Mutating an antibody Fv against a PE family protein

The starting design is an antibody Fv that sits across the helices of a PE family protein from Amycolatopsis sacchari and reaches its C-terminal tail. All structures and binding outcomes here are computed, not measured.

Target: MSDTAEYYTKLRDRAAKLAQSLDDAVVALAVTHIDVEEIGKGDIGDEAEMSETSLEDLRRCVANAAFHVRMAEQINNSYLRDLSGYLENLGLDVTRASSGRAG

Starting design: VH: EVQLVESGGALVQPGRSLRLSCAASGFTFDDRAEHWVRQAPGKGLEWVSGIRVITGETGYADSVKGRFTISRDNAKNSLYLQVNSLRAEDTALYYCVKQQSLSLGILDGVPYKMYWGQGTLVTVSS VL: DIVMTQFPLSLPVTPGEPASISCRSSQSFLYNKRRSLLDWYLQKPGQSPQLLIYLVSTRASGVPDRFSGSGSGTDFTLKISRVEAEDVGVYYCMQSSDGLTFGQGTRLEIK

Predicted starting complex, target first:
């Protein structure tokens, strides 16, 4: 395997790991979103002390974060696709083995 | 209304191969992952294989690793499972499962869902 | 590999009475700082499984509030405050942190 092919293999592997980290962020944001919704419904203790303006700002922050994580996932997928295509053109195996189970 | 329809199940002899397909109708946004889950007659649910929609990363249960291959056709929005070297213990109803992204609840207010088809039956018998 | 173990495997219940189903994982779901991606499903006779609870305790859309989920670490519980005839079926816990892993199922029946 050439030094160039090894380099692109490392980049592809890093992009796959980044995809995993972005998925973790989506899960964390989903938990945060649920917590904010429960505050707004009065399901969590002292949420009556938060103003409507503060709750809306918090909802907006969570939504903005989720939007940017989704965009990062899409950009990284495009990058990953390009790297996999390049490696495939070199005749290399582009199948990504998961250390765990996908999903 | 989202519906998943599996096909390709059959009665076959051990050692044979089948290709299972799953077609989606209706509109779905962002799947987190898509899976095959099987259920042997009178038994519980068993995960077989999954694929991450965005990355294409795949995974397999140990019992099928090396024999089964999951794939997608993005243009057709279809999921496939190539099942090779079939054994009696592979006899089951095979479900197509689409796991929706949790981000849809945040961004669009869409309730989190797991979509299941009605299954396609694979019977492996001498 | 994560193993999910349910108790009991068979649960006969008188209508109107509460029911409780336990699910234990062989290890914590905190792989690489992941959250507890634990769901509960009901498979009614002749139907595909349907989601009841996700993220341990969040009810899916359309699920009555008599269903509740709780737990942390390796121990999780689904409770039905008052069982109705429509609740008959097999209940599964499922983790989705590393692939999917189902418990064995708990068959709930009206006695």
């Amino acid at each position: 395997m050439s030094d160039t092919a090894e380099y692109y293999t490392k980049l592809r592997d890093r992009a796959a790991k980044l995809a995993q980290s972005l998925d973790d962020a989506v899960v964390a944001l989903a938990v945060t979103h649920i917590d904010v919704e429960e505050i707004g419904k009065g399901d969590i203790g002292d949420e009556a002390e938060m103003s409507e303006t503060s709750l809306e700002d918090l909802r907006r922050c969570v939504a903005n974060a989720a939007f940017h994580v989704r965009m990062a996932e899409q950009i990284n997928n495009s990058y990953l696709r390009d790297l996999s295509g390049y490696l495939e053109n070199l005749g290399l195996d582009v199948t990504r083995a998961s250390s765990g189970r996908a999903g | 209304e989202v519906q998943l329809v599996e096909s390709g199940g059959a009665l076959v002899q051990p050692g044979r191969s089948l290709r299972l397909s799953c077609a989606a109708s209706g509109f779905t946004f962002d799947d987190r992952a898509e899976h095959w889950v099987r259920q042997a007659p009178g038994k519980g649910l068993e995960w077989v294989s999954g694929i991450r929609v965005i990355t294409g990363e795949t995974g397999y249960a140990d019992s099928v690793k090396g024999r089964f291959t999951i794939s997608r056709d993005n243009a057709k929005n279809s999921l496939y499972l190539q099942v090779n070297s079939l054994r009696a213990e592979d006899t089951a109803l095979y479900y197509c499962v689409k796991q929706q992204s949790l981000s849809l609840g945040i961004l669009d207010g869409v309730p989190y869902k797991m979509y299941w088809g009605q299954g396609t039956l694979v019977t492996v018998s001498s | 590999d994560i193993v999910m173990t349910q108790f009991p495997l068979s649960l006969p219940v008188t209508p109107g009475e509460p029911a409780s189903i336990s699910c234990r994982s062989s290890q914590s779901f905190l792989y690489n700082k992941r959250r507890s991606l634990l769901d509960w499903y009901l498979q009614k006779p002749g139907q595909s499984p349907q989601l009841l609870i996700y993220l341990v305790s969040t009810r899916a859309s359309g699920v009555p509030d008599r269903f509740s989920g709780s737990g942390s670490g390796t121990d999780f519980t689904l409770k039905i405050s008052r069982v109705e005839a429509e609740d008959v079926g097999v209940y599964y816990c499922m983790q989705s942190s590393d692939g999917l892993t189902f418990g064995q199922g708990t068959r709930l029946e009206i006695k």

Residues are numbered sequentially along each chain, with no antibody numbering scheme. Heavy-chain Arg32 and Arg52 form salt bridges with target Asp23, and heavy-chain Asp30 pairs with target Arg70. In CDR-H3, Leu102, Ile106 and Leu107 lie against a largely nonpolar surface that includes target Val27, Ala30, Ala66 and Phe67. The light chain touches target Val27, Val31 and Ile34, while its CDR-L3 meets Arg101 in the target's tail. Each trial is compared with the reference, the best design so far.

1. Would heavy-chain arginine 32 to glutamine, with light-chain leucine 37 to valine, be considered affinity-maturing? No, predicted affinity erodes. In the reference, Arg32 pairs with target Asp23 and hydrogen-bonds to the Gly103 backbone, while Leu37 rests on target Val27. Glutamine lacks the charge and valine has less reach, but the variant cannot be placed reliably, and neither mutation can be singled out.

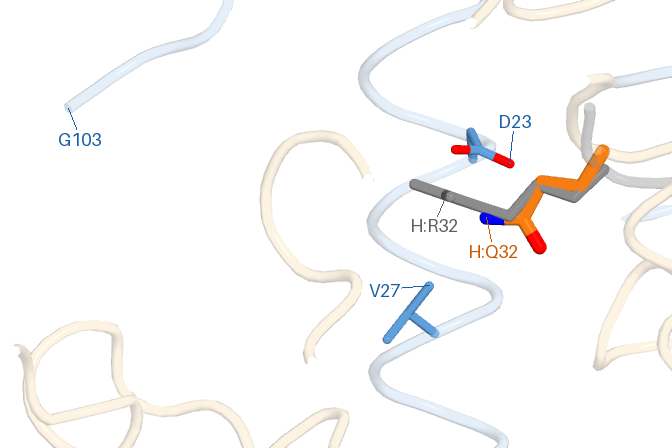
Heavy-chain arginine 32 to glutamine near target Asp23, Val27 and Gly103, with the old side chain gray, the new one orange and target residues blue. The close-ups each come from a single predicted structure, whose polar contacts are dashed; the text counts only contacts that most of the models share.

2. Might heavy-chain glutamate 57 to aspartate make this a weaker binder? Not weaker, just about equivalent in the prediction. The CDR-H2 glutamate hydrogen-bonds to target Ser98, whereas the shorter aspartate forms a salt bridge with target Arg96. One polar contact seems to substitute for the other, and the reference stays.

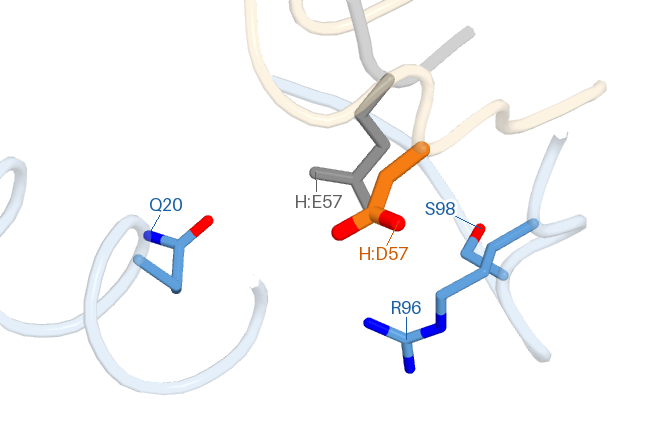
Heavy-chain glutamate 57 to aspartate, with target Gln20, Arg96 and Ser98.

3. Does heavy-chain glycine 50 to lysine reduce affinity for the target? No, predicted affinity seems steady. The CDR-H2 glycine only grazes target Ala102, and lysine finds no lasting partner. Elsewhere, the salt bridge from heavy-chain Asp30 to target Arg70 disappears, as do hydrogen bonds to the tail, so the contacts do not explain the tie. Lysine is not kept.

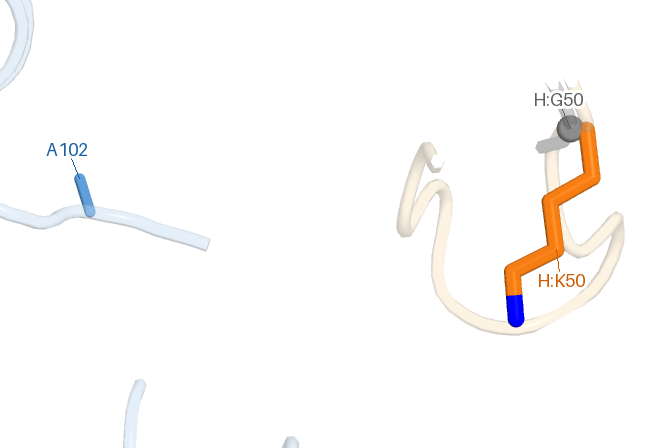
Heavy-chain glycine 50 to lysine, with target Ala102.

4. Would heavy-chain threonine 58 to glutamine, with light-chain glycine 99 to tyrosine, count as affinity maturation? No, predicted affinity stays flat. Both original residues merely brush the target's tail, as does the new glutamine. Tyrosine settles against target Arg101, but heavy-chain Arg32 loses its hydrogen bond to target Gly103. Gain and loss may cancel, and neither mutation is retained.

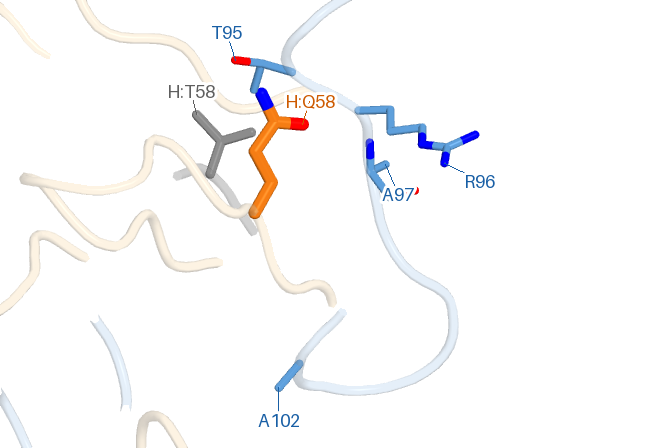
Heavy-chain threonine 58 to glutamine, with target Thr95, Arg96, Ala97 and Ala102.

5. Could you tell me whether light-chain leucine 55 to tyrosine weakens the binder? Yes, it is predicted to be a far weaker binder. This CDR-L2 leucine makes a hydrophobic contact with target Val31, and with tyrosine no dependable binding arrangement emerges. The site may suit leucine's shape and greasy surface better than a long ring with a polar tip. Leu55 stays.

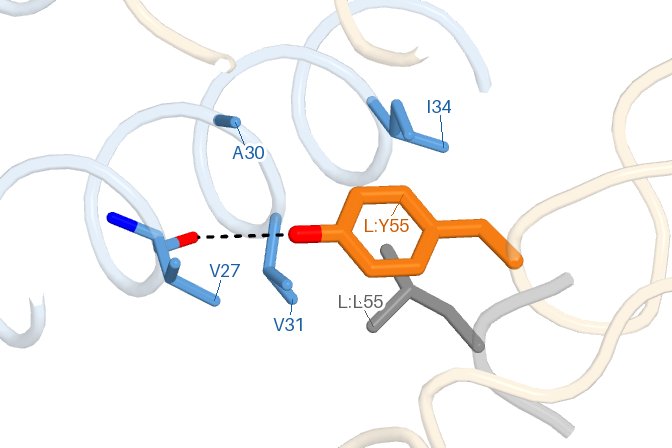
Light-chain leucine 55 to tyrosine, with target Val27, Ala30, Val31 and Ile34.

6. Does light-chain arginine 34 to lysine, with light-chain leucine 55 to asparagine, reduce affinity? Yes, predicted affinity seems to fall sharply. Arg34 has no stable target contact in this reference, Leu55 touches target Val31, and the variant's placement is uncertain. Putting a polar amide against valine is the likelier cause, especially given trial 5, although the lysine is not tested alone. The pair is dropped.

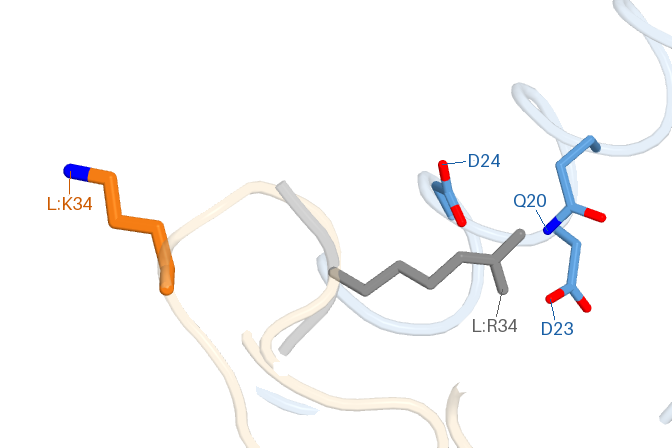
Light-chain arginine 34 to lysine, with the variant laid onto the earlier design's pose beside target Gln20, Asp23 and Asp24.

7. Would heavy-chain glutamate 57 to tyrosine be considered an affinity-maturing mutation? Yes, it matures predicted affinity and becomes the reference. In place of glutamate's hydrogen bond to target Ser98, the ring lies against target Ala16, Arg96 and Ser98, and heavy-chain Thr55 also reaches Ala16. The gain comes even though heavy-chain Trp47 and light-chain Leu100 and Thr101 let go of target Arg101, and heavy-chain Arg52 now sits near that like charge. Since aspartate only ties with glutamate, broad packing seems more valuable here than negative charge.

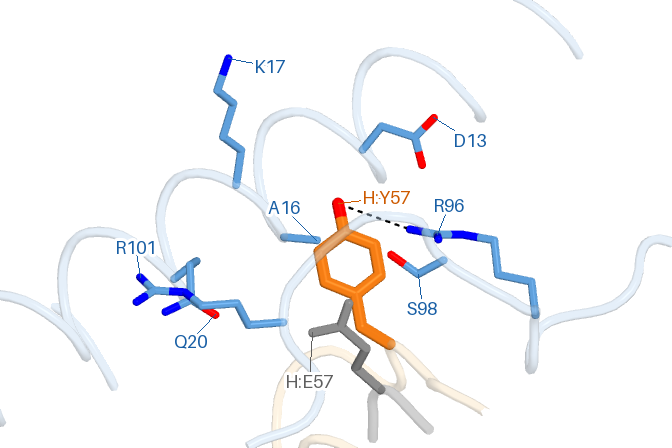
Heavy-chain glutamate 57 to tyrosine, with target residues including Ala16, Arg96, Ser98 and Arg101.

8. I wonder, do light-chain arginine 34 to isoleucine and arginine 35 to isoleucine together make a weaker binder? Yes, a weaker one is predicted. In the current reference, both CDR-L1 arginines form salt bridges with target Asp35 and Glu38, and Arg35 also touches Val31. Ile34 of the light chain finds no regular partner, while Ile35 covers target Val27, Ala28 and Val31. That extra hydrophobic contact apparently cannot replace charge pairing with the acidic patch, so the arginines remain.

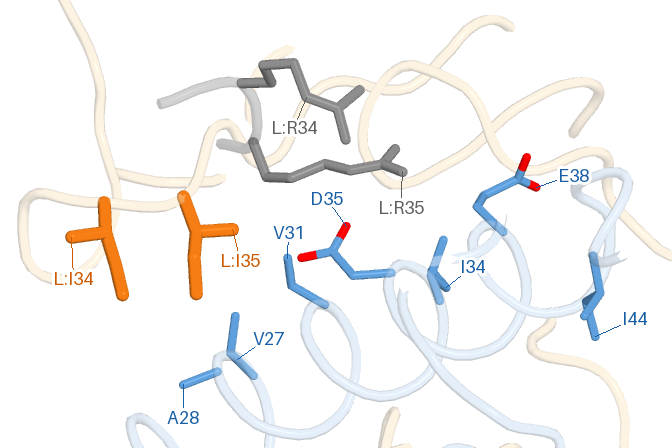
Light-chain arginines 34 and 35 to isoleucine, with target residues including Val27, Ala28, Val31, Asp35 and Glu38.

9. Does heavy-chain aspartate 108 to tyrosine reduce affinity? No, computed affinity seems steady. The CDR-H3 aspartate has a salt bridge to target Arg70, and tyrosine makes no persistent contact. Heavy-chain Asp30 now leans against Arg70, perhaps compensating, while heavy-chain Thr55 leaves target Ala16. The salt bridge looks dispensable, but with no gain the reference is unchanged.

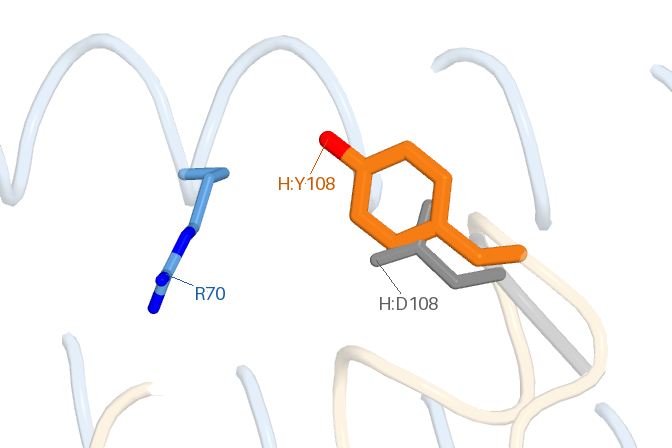
Heavy-chain aspartate 108 to tyrosine, with target Arg70.

10. Would light-chain serine 96 to phenylalanine be considered affinity-maturing? Yes, modelled affinity improves, and the mutation is carried forward. Both side chains only skim target Gly103, so direct contact does not explain the result. Elsewhere, heavy-chain Ser103 gains a hydrogen bond to target Arg70, and heavy-chain Pro111 meets target Ile34. The bulky CDR-L3 ring may act indirectly by helping to position CDR-H3.

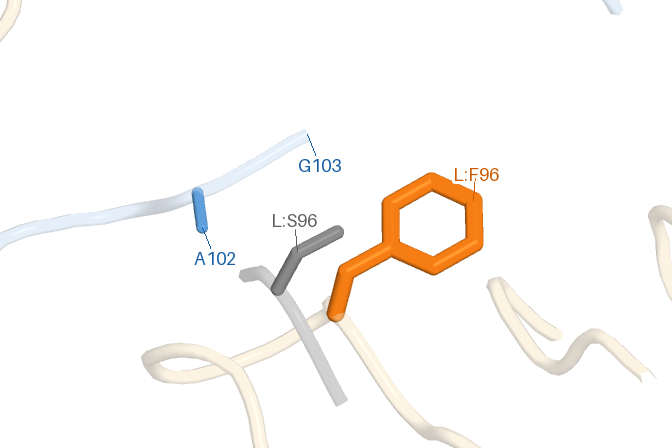
Light-chain serine 96 to phenylalanine, with target Ala102 and Gly103.

11. Might heavy-chain alanine 33 to histidine weaken the binder? No, the predicted binding is about equivalent. Neither residue engages the target consistently from this CDR-H1 position. Heavy-chain Arg52 and light-chain Tyr31 lose hydrogen bonds to the target backbone, and heavy-chain Thr55 leaves target Ala16, yet these losses make no clear difference. Alanine stays.

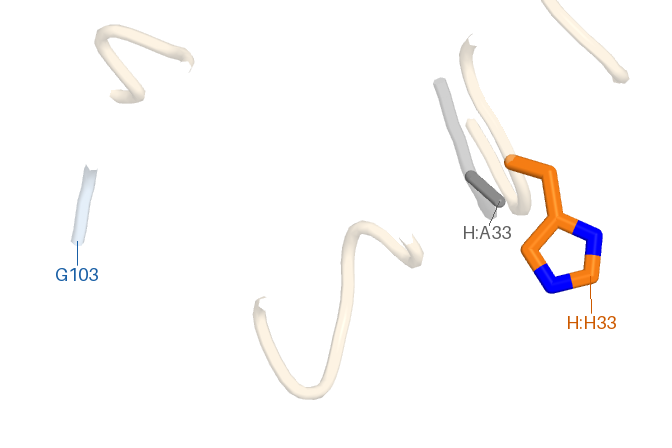
Heavy-chain alanine 33 to histidine, with target Gly103.

12. Does heavy-chain arginine 32 to tyrosine reduce affinity? Yes, predicted affinity seems to drop steeply. Tyrosine still touches target Asp23 and hydrogen-bonds to it, but arginine's salt bridge and its bond to the Gly103 backbone are gone. Heavy-chain Arg52 and Ser101 also lose hydrogen bonds, to target Arg101 and Arg70 respectively. A neutral hydroxyl appears a poor substitute for a charged group that links helix and tail, and Arg32 is retained.

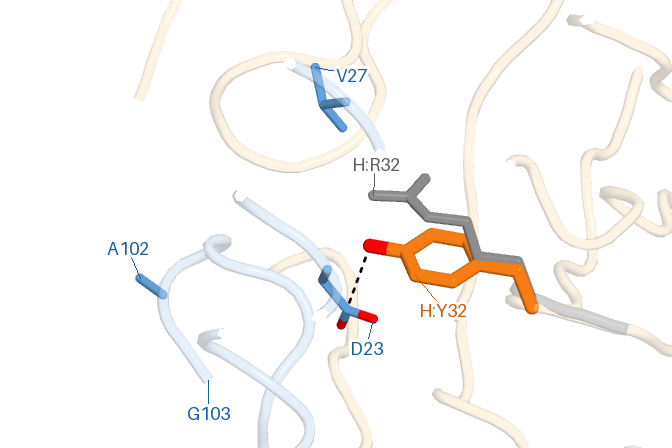
Heavy-chain arginine 32 to tyrosine, with target Asp23, Val27, Ala102 and Gly103.

13. Would heavy-chain tyrosine 112 to isoleucine count as an affinity-maturing mutation? No, it erodes predicted affinity. Tyrosine has no firm target contact in this reference, and isoleucine gains one with target Val27. However, heavy-chain Asp30 and Ser101 lose their polar links to target Arg70, and heavy-chain Leu102 leaves target Val26. The tyrosine, which stays, may support the shape of CDR-H3.

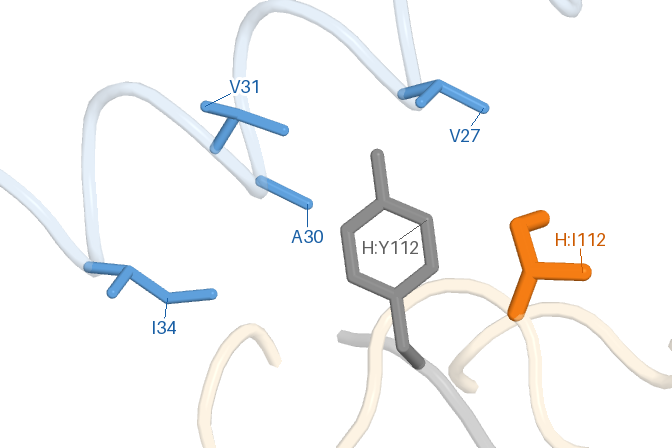
Heavy-chain tyrosine 112 to isoleucine, with target Val27, Ala30, Val31 and Ile34.

14. Could you tell me whether light-chain leucine 37 to tyrosine, with light-chain tyrosine 54 to isoleucine, makes a weaker binder? Not weaker; it is predicted to be stronger, and becomes the reference. Leu37 touches target Val27 and framework Tyr54 touches target Ile34, but neither replacement holds a contact, and light-chain Tyr31 and Arg35 lose some too. Meanwhile, heavy-chain Tyr57 gains a hydrogen bond to target Arg96, and the heavy-chain Thr58 backbone gains one to target Ser98. A shift in how the Fv sits may be responsible, and the credit belongs to the pair.

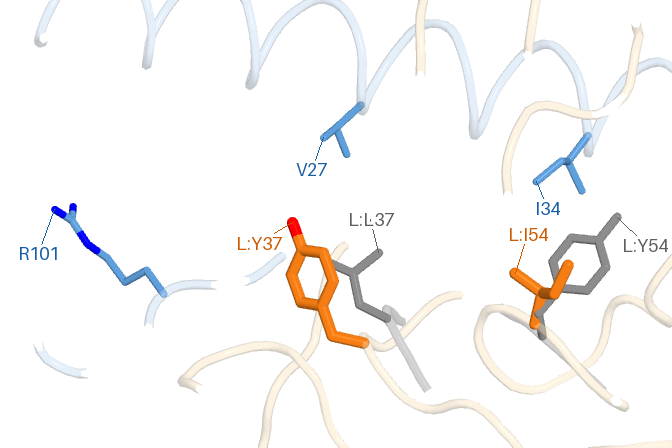
Light-chain tyrosine 54 to isoleucine and leucine 37 to tyrosine, with target Val27, Ile34 and Arg101.

15. Does heavy-chain serine 103 to glutamate reduce affinity? Yes, computed affinity seems to decrease greatly. The CDR-H3 serine rests on target Arg70 and hydrogen-bonds to Glu73. Glutamate touches target Val26, Ala66 and Arg70, but brings its negative charge close to Glu73. Repulsion in place of a hydrogen bond is a plausible cause, and heavy-chain Tyr57 also loses its hold on the tail. Serine is kept.

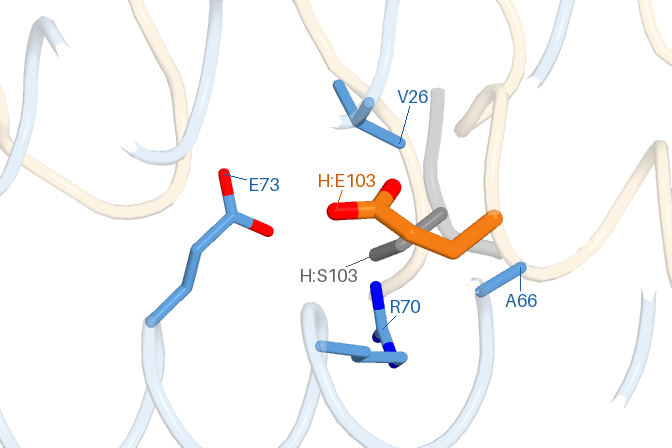
Heavy-chain serine 103 to glutamate, with target Val26, Ala66, Arg70 and Glu73.

16. Would heavy-chain arginine 32 to lysine, with heavy-chain tyrosine 57 to aspartate, be considered affinity-maturing? No, predicted affinity erodes badly. Lysine preserves the salt bridge to target Asp23 but misses the Gly103 backbone. Aspartate forms a salt bridge with target Arg96, giving up tyrosine's hydrogen bond to it and its packing against Arg96 and Ser98. Trials 2 and 7 suggest that losing the ring is costly, so the cost of lysine alone is unknown. Neither mutation is adopted.

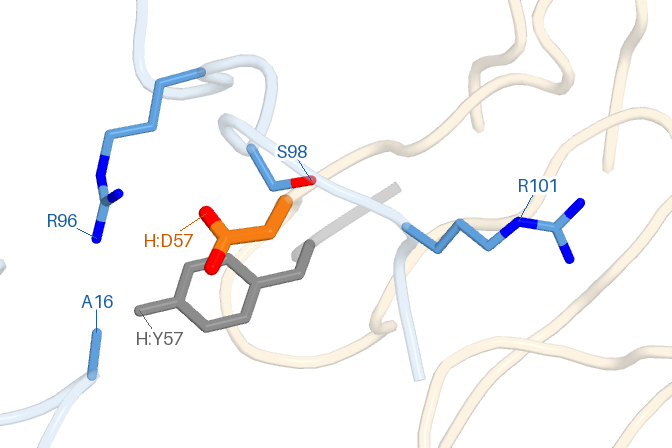
Heavy-chain tyrosine 57 to aspartate, with target Ala16, Arg96, Ser98 and Arg101.

The best design overall comes from trial 14. It carries heavy-chain glutamate 57 to tyrosine, plus light-chain leucine 37 to tyrosine, tyrosine 54 to isoleucine and serine 96 to phenylalanine. It is predicted to bind far better than the starting design, with moderate confidence in the modelled interface.

Final design: VH: EVQLVESGGALVQPGRSLRLSCAASGFTFDDRAEHWVRQAPGKGLEWVSGIRVITGYTGYADSVKGRFTISRDNAKNSLYLQVNSLRAEDTALYYCVKQQSLSLGILDGVPYKMYWGQGTLVTVSS VL: DIVMTQFPLSLPVTPGEPASISCRSSQSFLYNKRRSYLDWYLQKPGQSPQLLIILVSTRASGVPDRFSGSGSGTDFTLKISRVEAEDVGVYYCMQFSDGLTFGQGTRLEIK

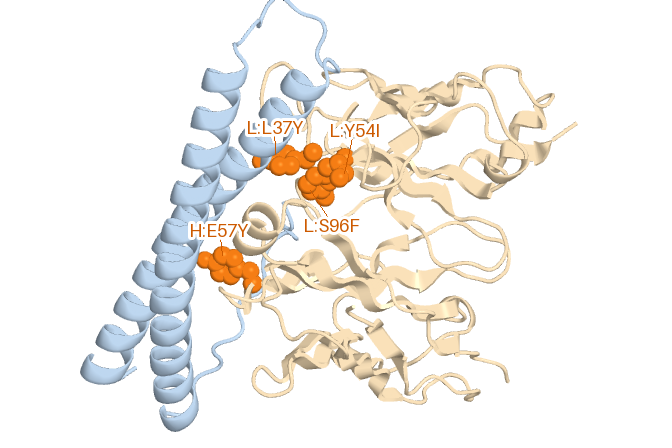
The whole final complex, with the target pale blue, the binder pale orange and side chains that differ from the start as orange spheres.

Against this target, the predictions favor positive charge opposite the acidic sites: arginine at heavy-chain 32 for target Asp23, accompanied by Arg52, and arginines at light-chain 34 and 35 for target Asp35 and Glu38. Between these sites, heavy-chain Leu102, Ile106, Leu107 and Pro111 cover the nonpolar helical surface. The predictions prefer tyrosine to an acid at heavy-chain 57, against target Arg96 and Ser98, and serine, a small neutral hydrogen-bond donor, to glutamate at heavy-chain 103, beside target Glu73.

They also favor leucine at light-chain 55, tyrosine at heavy-chain 112, phenylalanine at light-chain 96 and the pairing of light-chain Tyr37 with Ile54, some probably through indirect effects. They disfavor replacing heavy-chain Arg32, trading the CDR-L1 salt bridges for hydrophobic contact, and placing an acid beside target Glu73.